Biochemist: The starting design is an antibody Fv against a polymerase nucleotidyl transferase domain-containing protein from Bacillales. How does it sit?

Target: MEPEHIDFFIFGSYLYSVNPNDVDLIVIYDSHIYNGTNIFYECFKLINLIEETLGLPVDVTYLSIDEEIETQFVKIVEAKSINDIFNIGINHCK

Starting Fv: VH: QVQLVQSGAEVKKPGASVKVSCKASGYNITDHGMHWVRQAPGQGLEWMGYILPRSGYAKYNEKFKGKATMTSDTSASTAYMELSSLRSDDTAVYYCARFDNEDNGLSYWGQGTTVTVSS VL: DIVMTQSPSTLSASVGDRVTITCKASQSVDKFLAWYQQKPGKAPKLLISDATNLQSGVPSRFSGSGSGTEFTLTISSLQPDDFATYFCQQVVYKPLTFGQGTKLEIK

Structural biologist: Every structure and outcome here comes from computer prediction, with no assay behind it. Numbering runs sequentially along each chain. VL covers the target's aromatic F40, Y41 and F44 and forms a salt bridge with K45. CDR-H3 lies against helical K45, N48 and L49, while CDR-H2 meets the helix end and following loop, E51 to P57.

Biochemist: What happens with VH Y50N/S55F?

Structural biologist: Y50 hydrogen-bonds to target E51, and S55 to the target's G55 backbone. The mutant scores far below the start, which remains our baseline. No reliable pose emerges. Both bonds may be lost, but I can't separate the mutations.

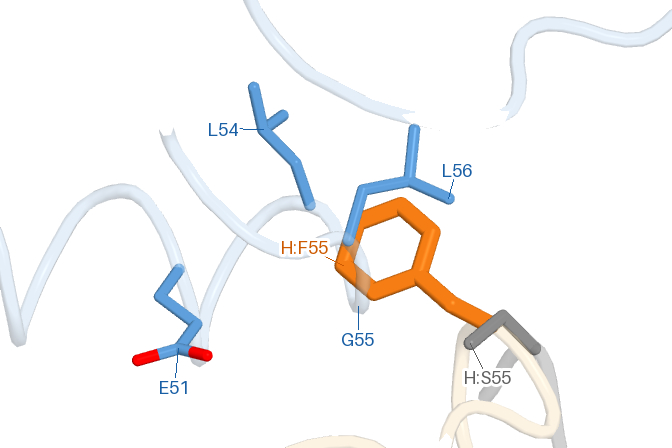
VH S55F is overlaid on the baseline pose, with the old side chain gray, the new one orange and target E51, L54, G55 and L56 blue. Only one of the repeated predictions is pictured each time, with dashes for its possible hydrogen bonds; the text counts only contacts that most of the models share.

Biochemist: And VH E102D?

Structural biologist: E102 bonds to target K45 through its own backbone. The mutation is predicted to be tolerated, leaving the baseline unchanged. Aspartate only grazes K45, so that bond may matter little.

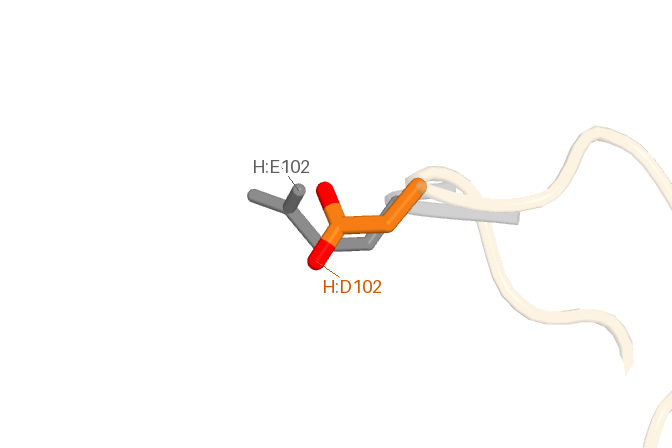
The close-up shows VH E102D.

Biochemist: What about VH L52Y/S55L?

Structural biologist: L52 rests against target E51, G55 and L56, beside the S55 hydrogen bond. This is a large predicted loss, without a trustworthy pose. Two bigger side chains may crowd the target's loop.

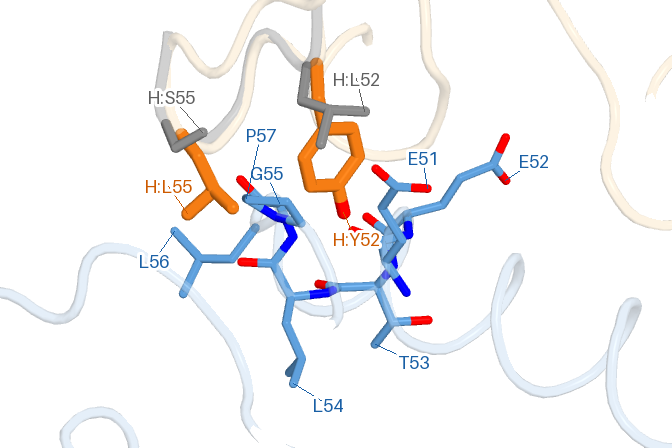
VH L52Y/S55L is overlaid on the baseline pose beside target E51 through P57.

Biochemist: How does VH S55T fare?

Structural biologist: Serine offers just its bond to target G55. The mutant is expected to be a stronger binder and becomes the baseline. Threonine keeps the bond and nestles against target G55 and L56, probably through its extra methyl group.

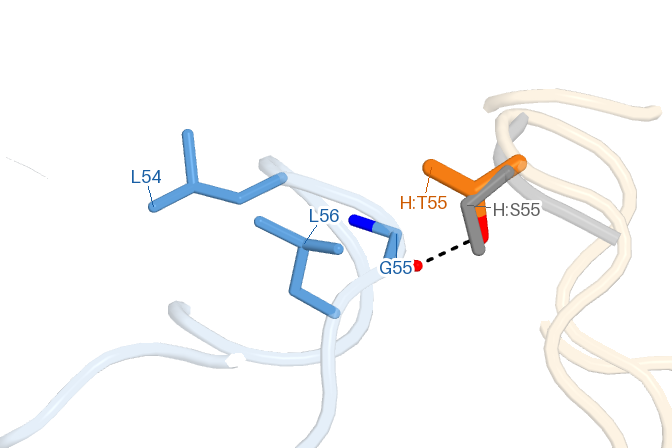
VH S55T appears with target L54, G55 and L56.

Biochemist: Take VH F99Y with VL D30Y.

Structural biologist: F99 brushes target E52, and D30 lies against target Y41. The pair scores far below the baseline and is dropped. With no dependable pose, contacts can't say which mutation is responsible.

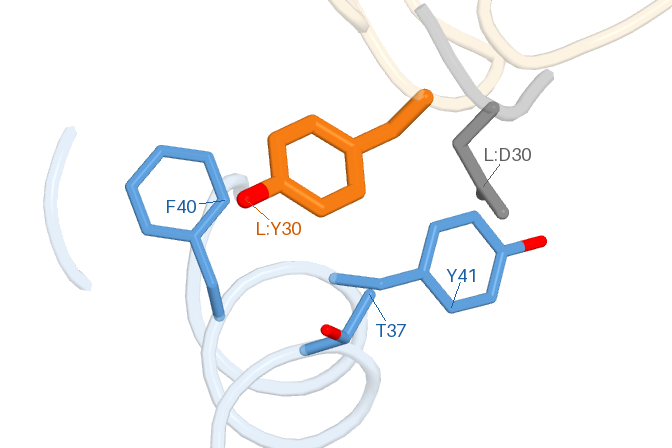
VL D30Y is shown near target T37, F40 and Y41.

Biochemist: And VH H32N/L52V?

Structural biologist: H32 hardly reaches target E52, whereas L52 sits against the helix end and loop. The combination is predicted to be very damaging, and its placement is uncertain. Shorter valine may lose packing, though H32N could contribute.

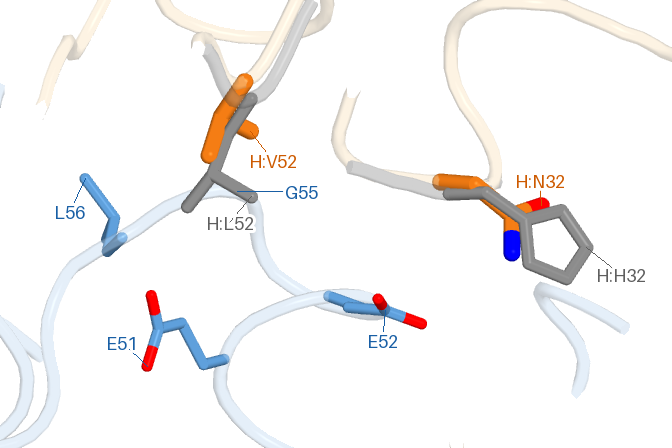
VH H32N/L52V is overlaid on the baseline pose near target E51, E52, G55 and L56.

Biochemist: What does VL D30Y do alone?

Structural biologist: Replacing the aspartate beside target Y41 gives a large predicted loss, again with no reliable pose. This mutation could therefore explain the loss it shares with VH F99Y. Perhaps the ring doesn't fit beside Y41.

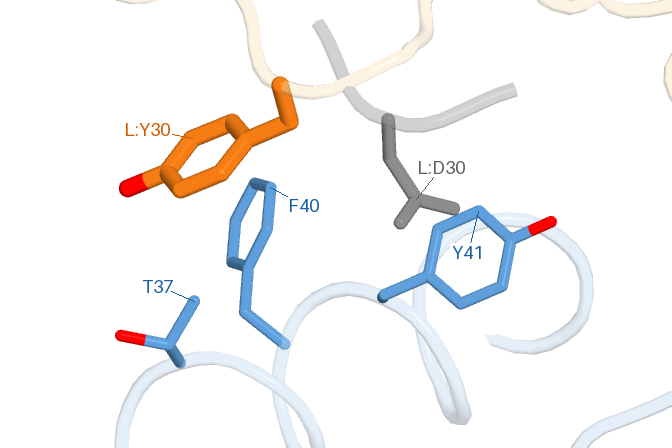
VL D30Y is drawn with target T37, F40 and Y41.

Biochemist: What about VH F99Y/N101V?

Structural biologist: F99 skims target E52, and N101 contacts target N48 and L49. It's a predicted gain, and both mutations join the baseline. V101 fits against target K45, N48, L49 and E52, while Y99 only brushes N48 and E52. Valine plausibly suits the leucine and the carbon stems of its polar neighbors, but neither mutation can take sole credit.

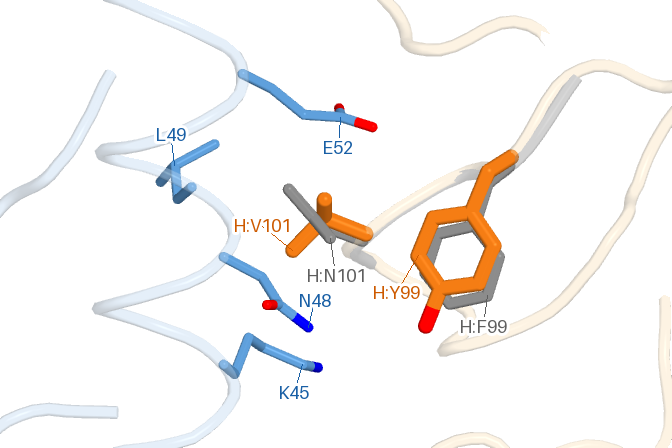
VH F99Y/N101V appears beside target K45, N48, L49 and E52.

Biochemist: Consider VH T55S with VL F32L.

Structural biologist: T55 bonds to and rests on target G55, while F32 meets target Y41 and F44. This mutant is expected to be a weaker binder and is set aside. Those contacts persist, and target K45 even gains packing from VH N104 and a salt bridge from VL D50, so contacts alone don't explain it. The smaller side chains may fit less snugly.

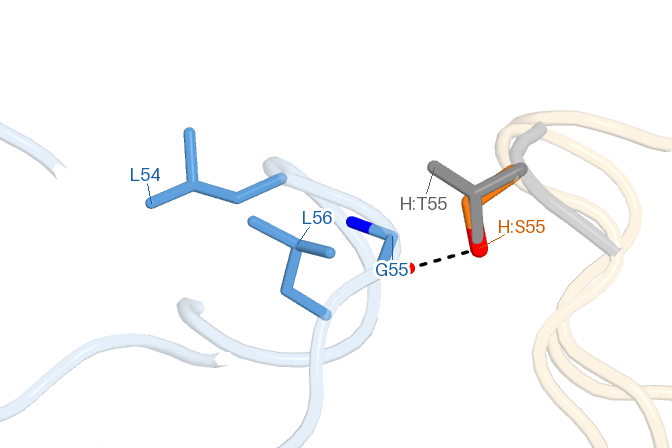
VH T55S is shown with target L54, G55 and L56.

Biochemist: And VH N104S?

Structural biologist: N104 now only skirts target F44, K45 and N48. The mutation is predicted to be advantageous and enters the baseline. Serine itself scarcely reaches F44 and K45, but VH Y99 gains a hydrogen bond to target N48, and VH L52 reaches target E52. A smaller residue may let its neighbors settle, although VL K31 ends up near the like-charged target K45.

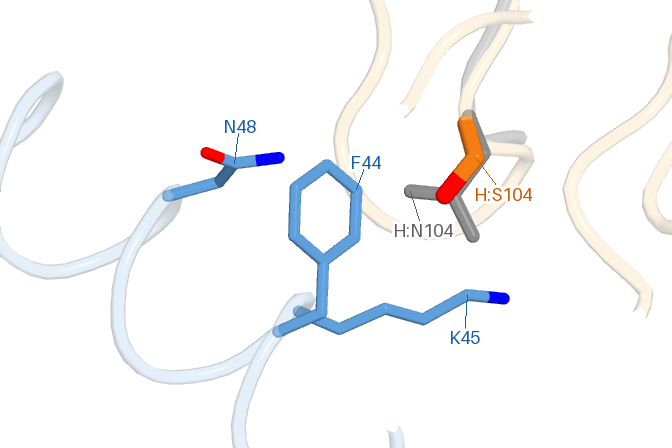
VH N104S is drawn beside target F44, K45 and N48.

Biochemist: How about VL D30P?

Structural biologist: D30 still leans on target Y41. The mutant scores below the baseline. Proline keeps that contact, but the backbone bond from VL S28 to Y41 disappears, suggesting that its rigid ring reshapes CDR-L1.

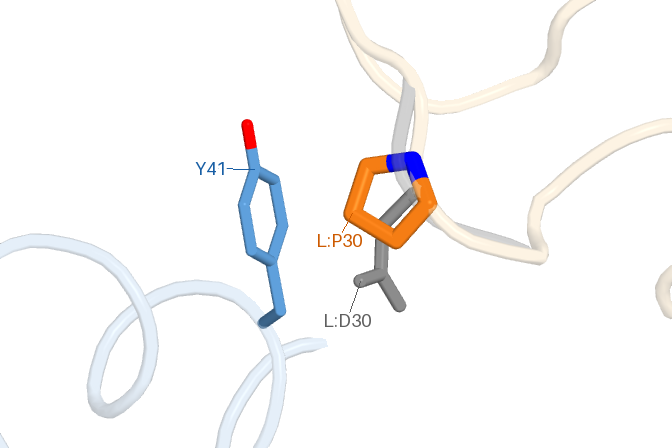
VL D30P appears next to target Y41.

Biochemist: What of VH L52S with VL S28T?

Structural biologist: L52 covers target E51, E52 and G55, and S28 makes that backbone bond to target Y41. Together they bring a predicted loss. T28 keeps the bond and adds packing on Y41, whereas S52 reaches only G55. I suspect the missing leucine bulk, though it isn't isolated.

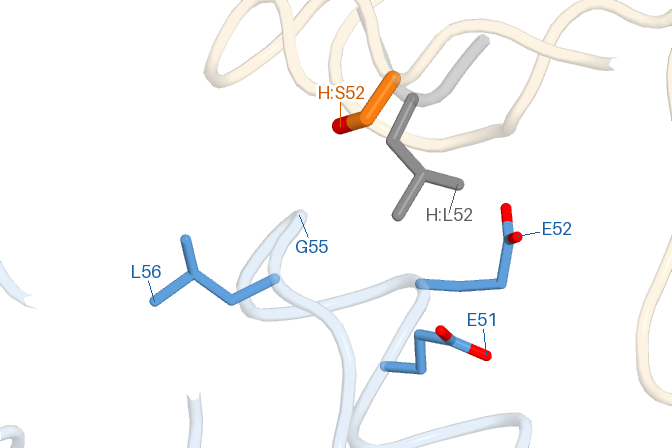
VH L52S is shown with target E51, E52, G55 and L56.

Biochemist: And VL D50Q?

Structural biologist: D50 forms the salt bridge with target K45. The mutant scores about level with the baseline and isn't kept. Glutamine lies against K45, and VL K31 is no longer close to that lysine. Reduced repulsion may offset the lost bridge, or the bridge may be worth little.

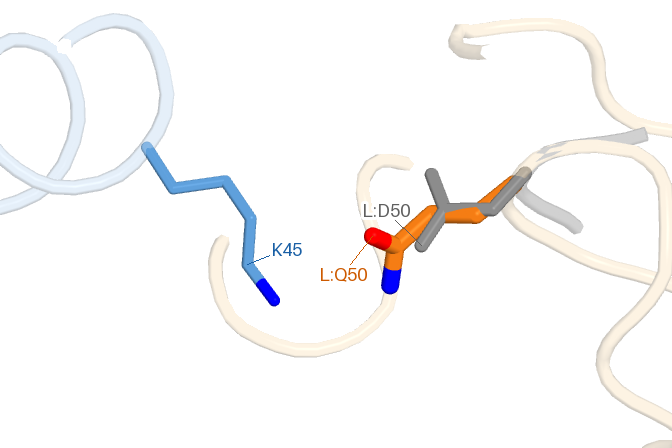
VL D50Q is drawn with target K45.

Biochemist: What happens with VH V101I plus VL D30Y?

Structural biologist: V101 touches target K45, N48, L49 and E52, and D30 touches target Y41. The pair is expected to be a much weaker binder. Isoleucine keeps valine's partners, but Y30 shifts to target T37 and F40 as VL K31 meets Y41. The VL S28 and VH Y99 hydrogen bonds vanish, as does VH R54's contact with target L54. D30Y is the likely cause, given its effect alone.

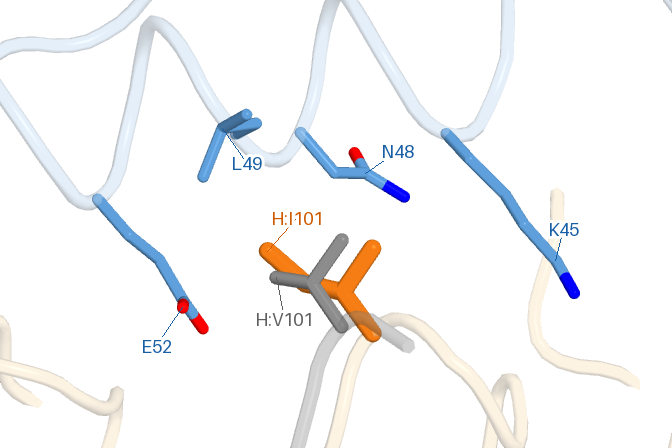
VH V101I appears with target K45, N48, L49 and E52.

Biochemist: How does VH T30H fare?

Structural biologist: T30 makes only glancing contact with target E52. The mutation is predicted to be neutral, so the baseline stands. Histidine stays equally peripheral, which probably explains it, although VH R54 picks up packing on target T53.

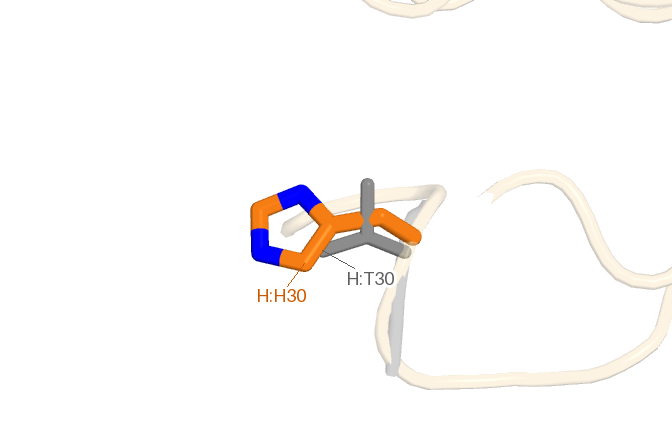
The close-up shows VH T30H.

Biochemist: And VH V101L/E102V?

Structural biologist: V101 spans target K45, N48, L49 and E52, and E102's backbone bonds to K45. The pair is predicted to be damaging. V102 preserves the bond, but L101 loses E52. Leucine may match the helix less well, though removing glutamate's charge could also matter.

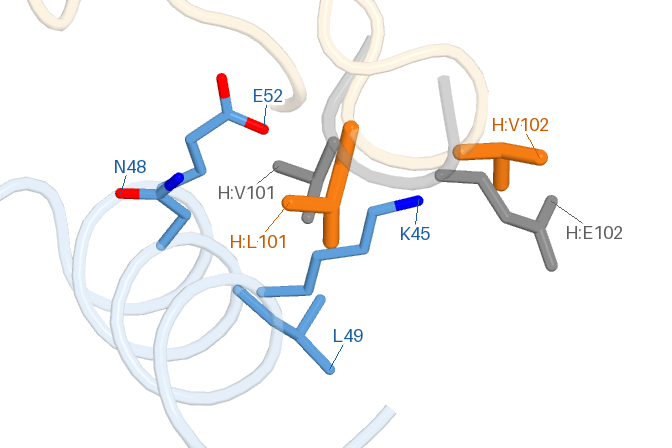
VH V101L/E102V is shown beside target K45, N48, L49 and E52.

Biochemist: What about VH V101M with VL D50E?

Structural biologist: V101 fills that same helical patch, and D50 pairs with target K45. This mutant scores below the baseline. Glutamate keeps the bridge and adds packing on K45, with VL K31 no longer nearby. Methionine, however, contacts only target L49, and a backbone bond from VH G33 to target E52 is lost. Methionine's fit seems the likelier problem, but the mutations aren't separated.

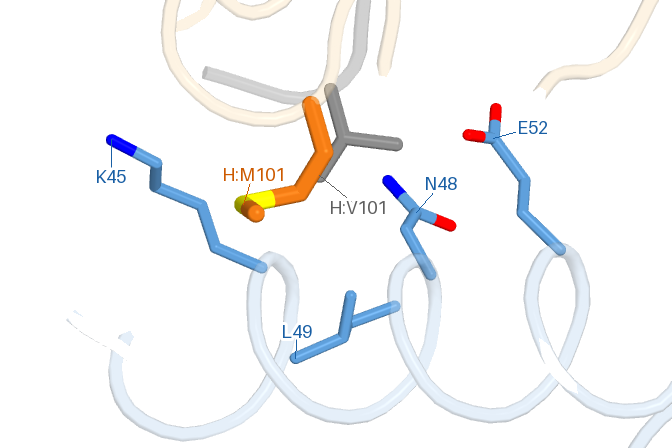
VH V101M is drawn with target K45, N48, L49 and E52.

Biochemist: Which design ranks best overall?

Structural biologist: VH S55T/F99Y/N101V/N104S with the starting VL, which scores far above the start and has a confidently predicted interface.

Final Fv: VH: QVQLVQSGAEVKKPGASVKVSCKASGYNITDHGMHWVRQAPGQGLEWMGYILPRTGYAKYNEKFKGKATMTSDTSASTAYMELSSLRSDDTAVYYCARYDVEDSGLSYWGQGTTVTVSS VL: DIVMTQSPSTLSASVGDRVTITCKASQSVDKFLAWYQQKPGKAPKLLISDATNLQSGVPSRFSGSGSGTEFTLTISSLQPDDFATYFCQQVVYKPLTFGQGTKLEIK

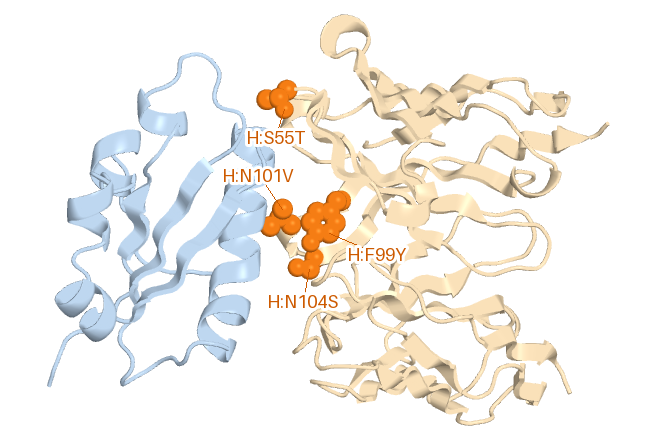
The whole final complex shows the target in pale blue, the binder in pale orange and the mutated side chains as orange spheres.

Biochemist: So what does this target want from a binder?

Structural biologist: The predictions favor aromatic and hydrophobic cover for target F40, Y41 and F44, supplied by VL F32, V92 and Y93, with VL D30 and the S28 backbone holding Y41. Along the helix they favor compact, nonpolar VH V101 together with hydrogen-bonding Y99 and a small S104. At the helix end and loop, they favor packing from VH L52 and Y57 and hydrogen bonds from Y50, R54 and T55, whose side chain offers both a hydroxyl and a methyl. VH 30, VH 102 and VL 50 look more forgiving.

They disfavor tyrosine or proline at VL 30. On the weaker evidence of paired mutations, they also argue against bulky residues at VH 55, replacing VH L52, and leucine or methionine at VH 101.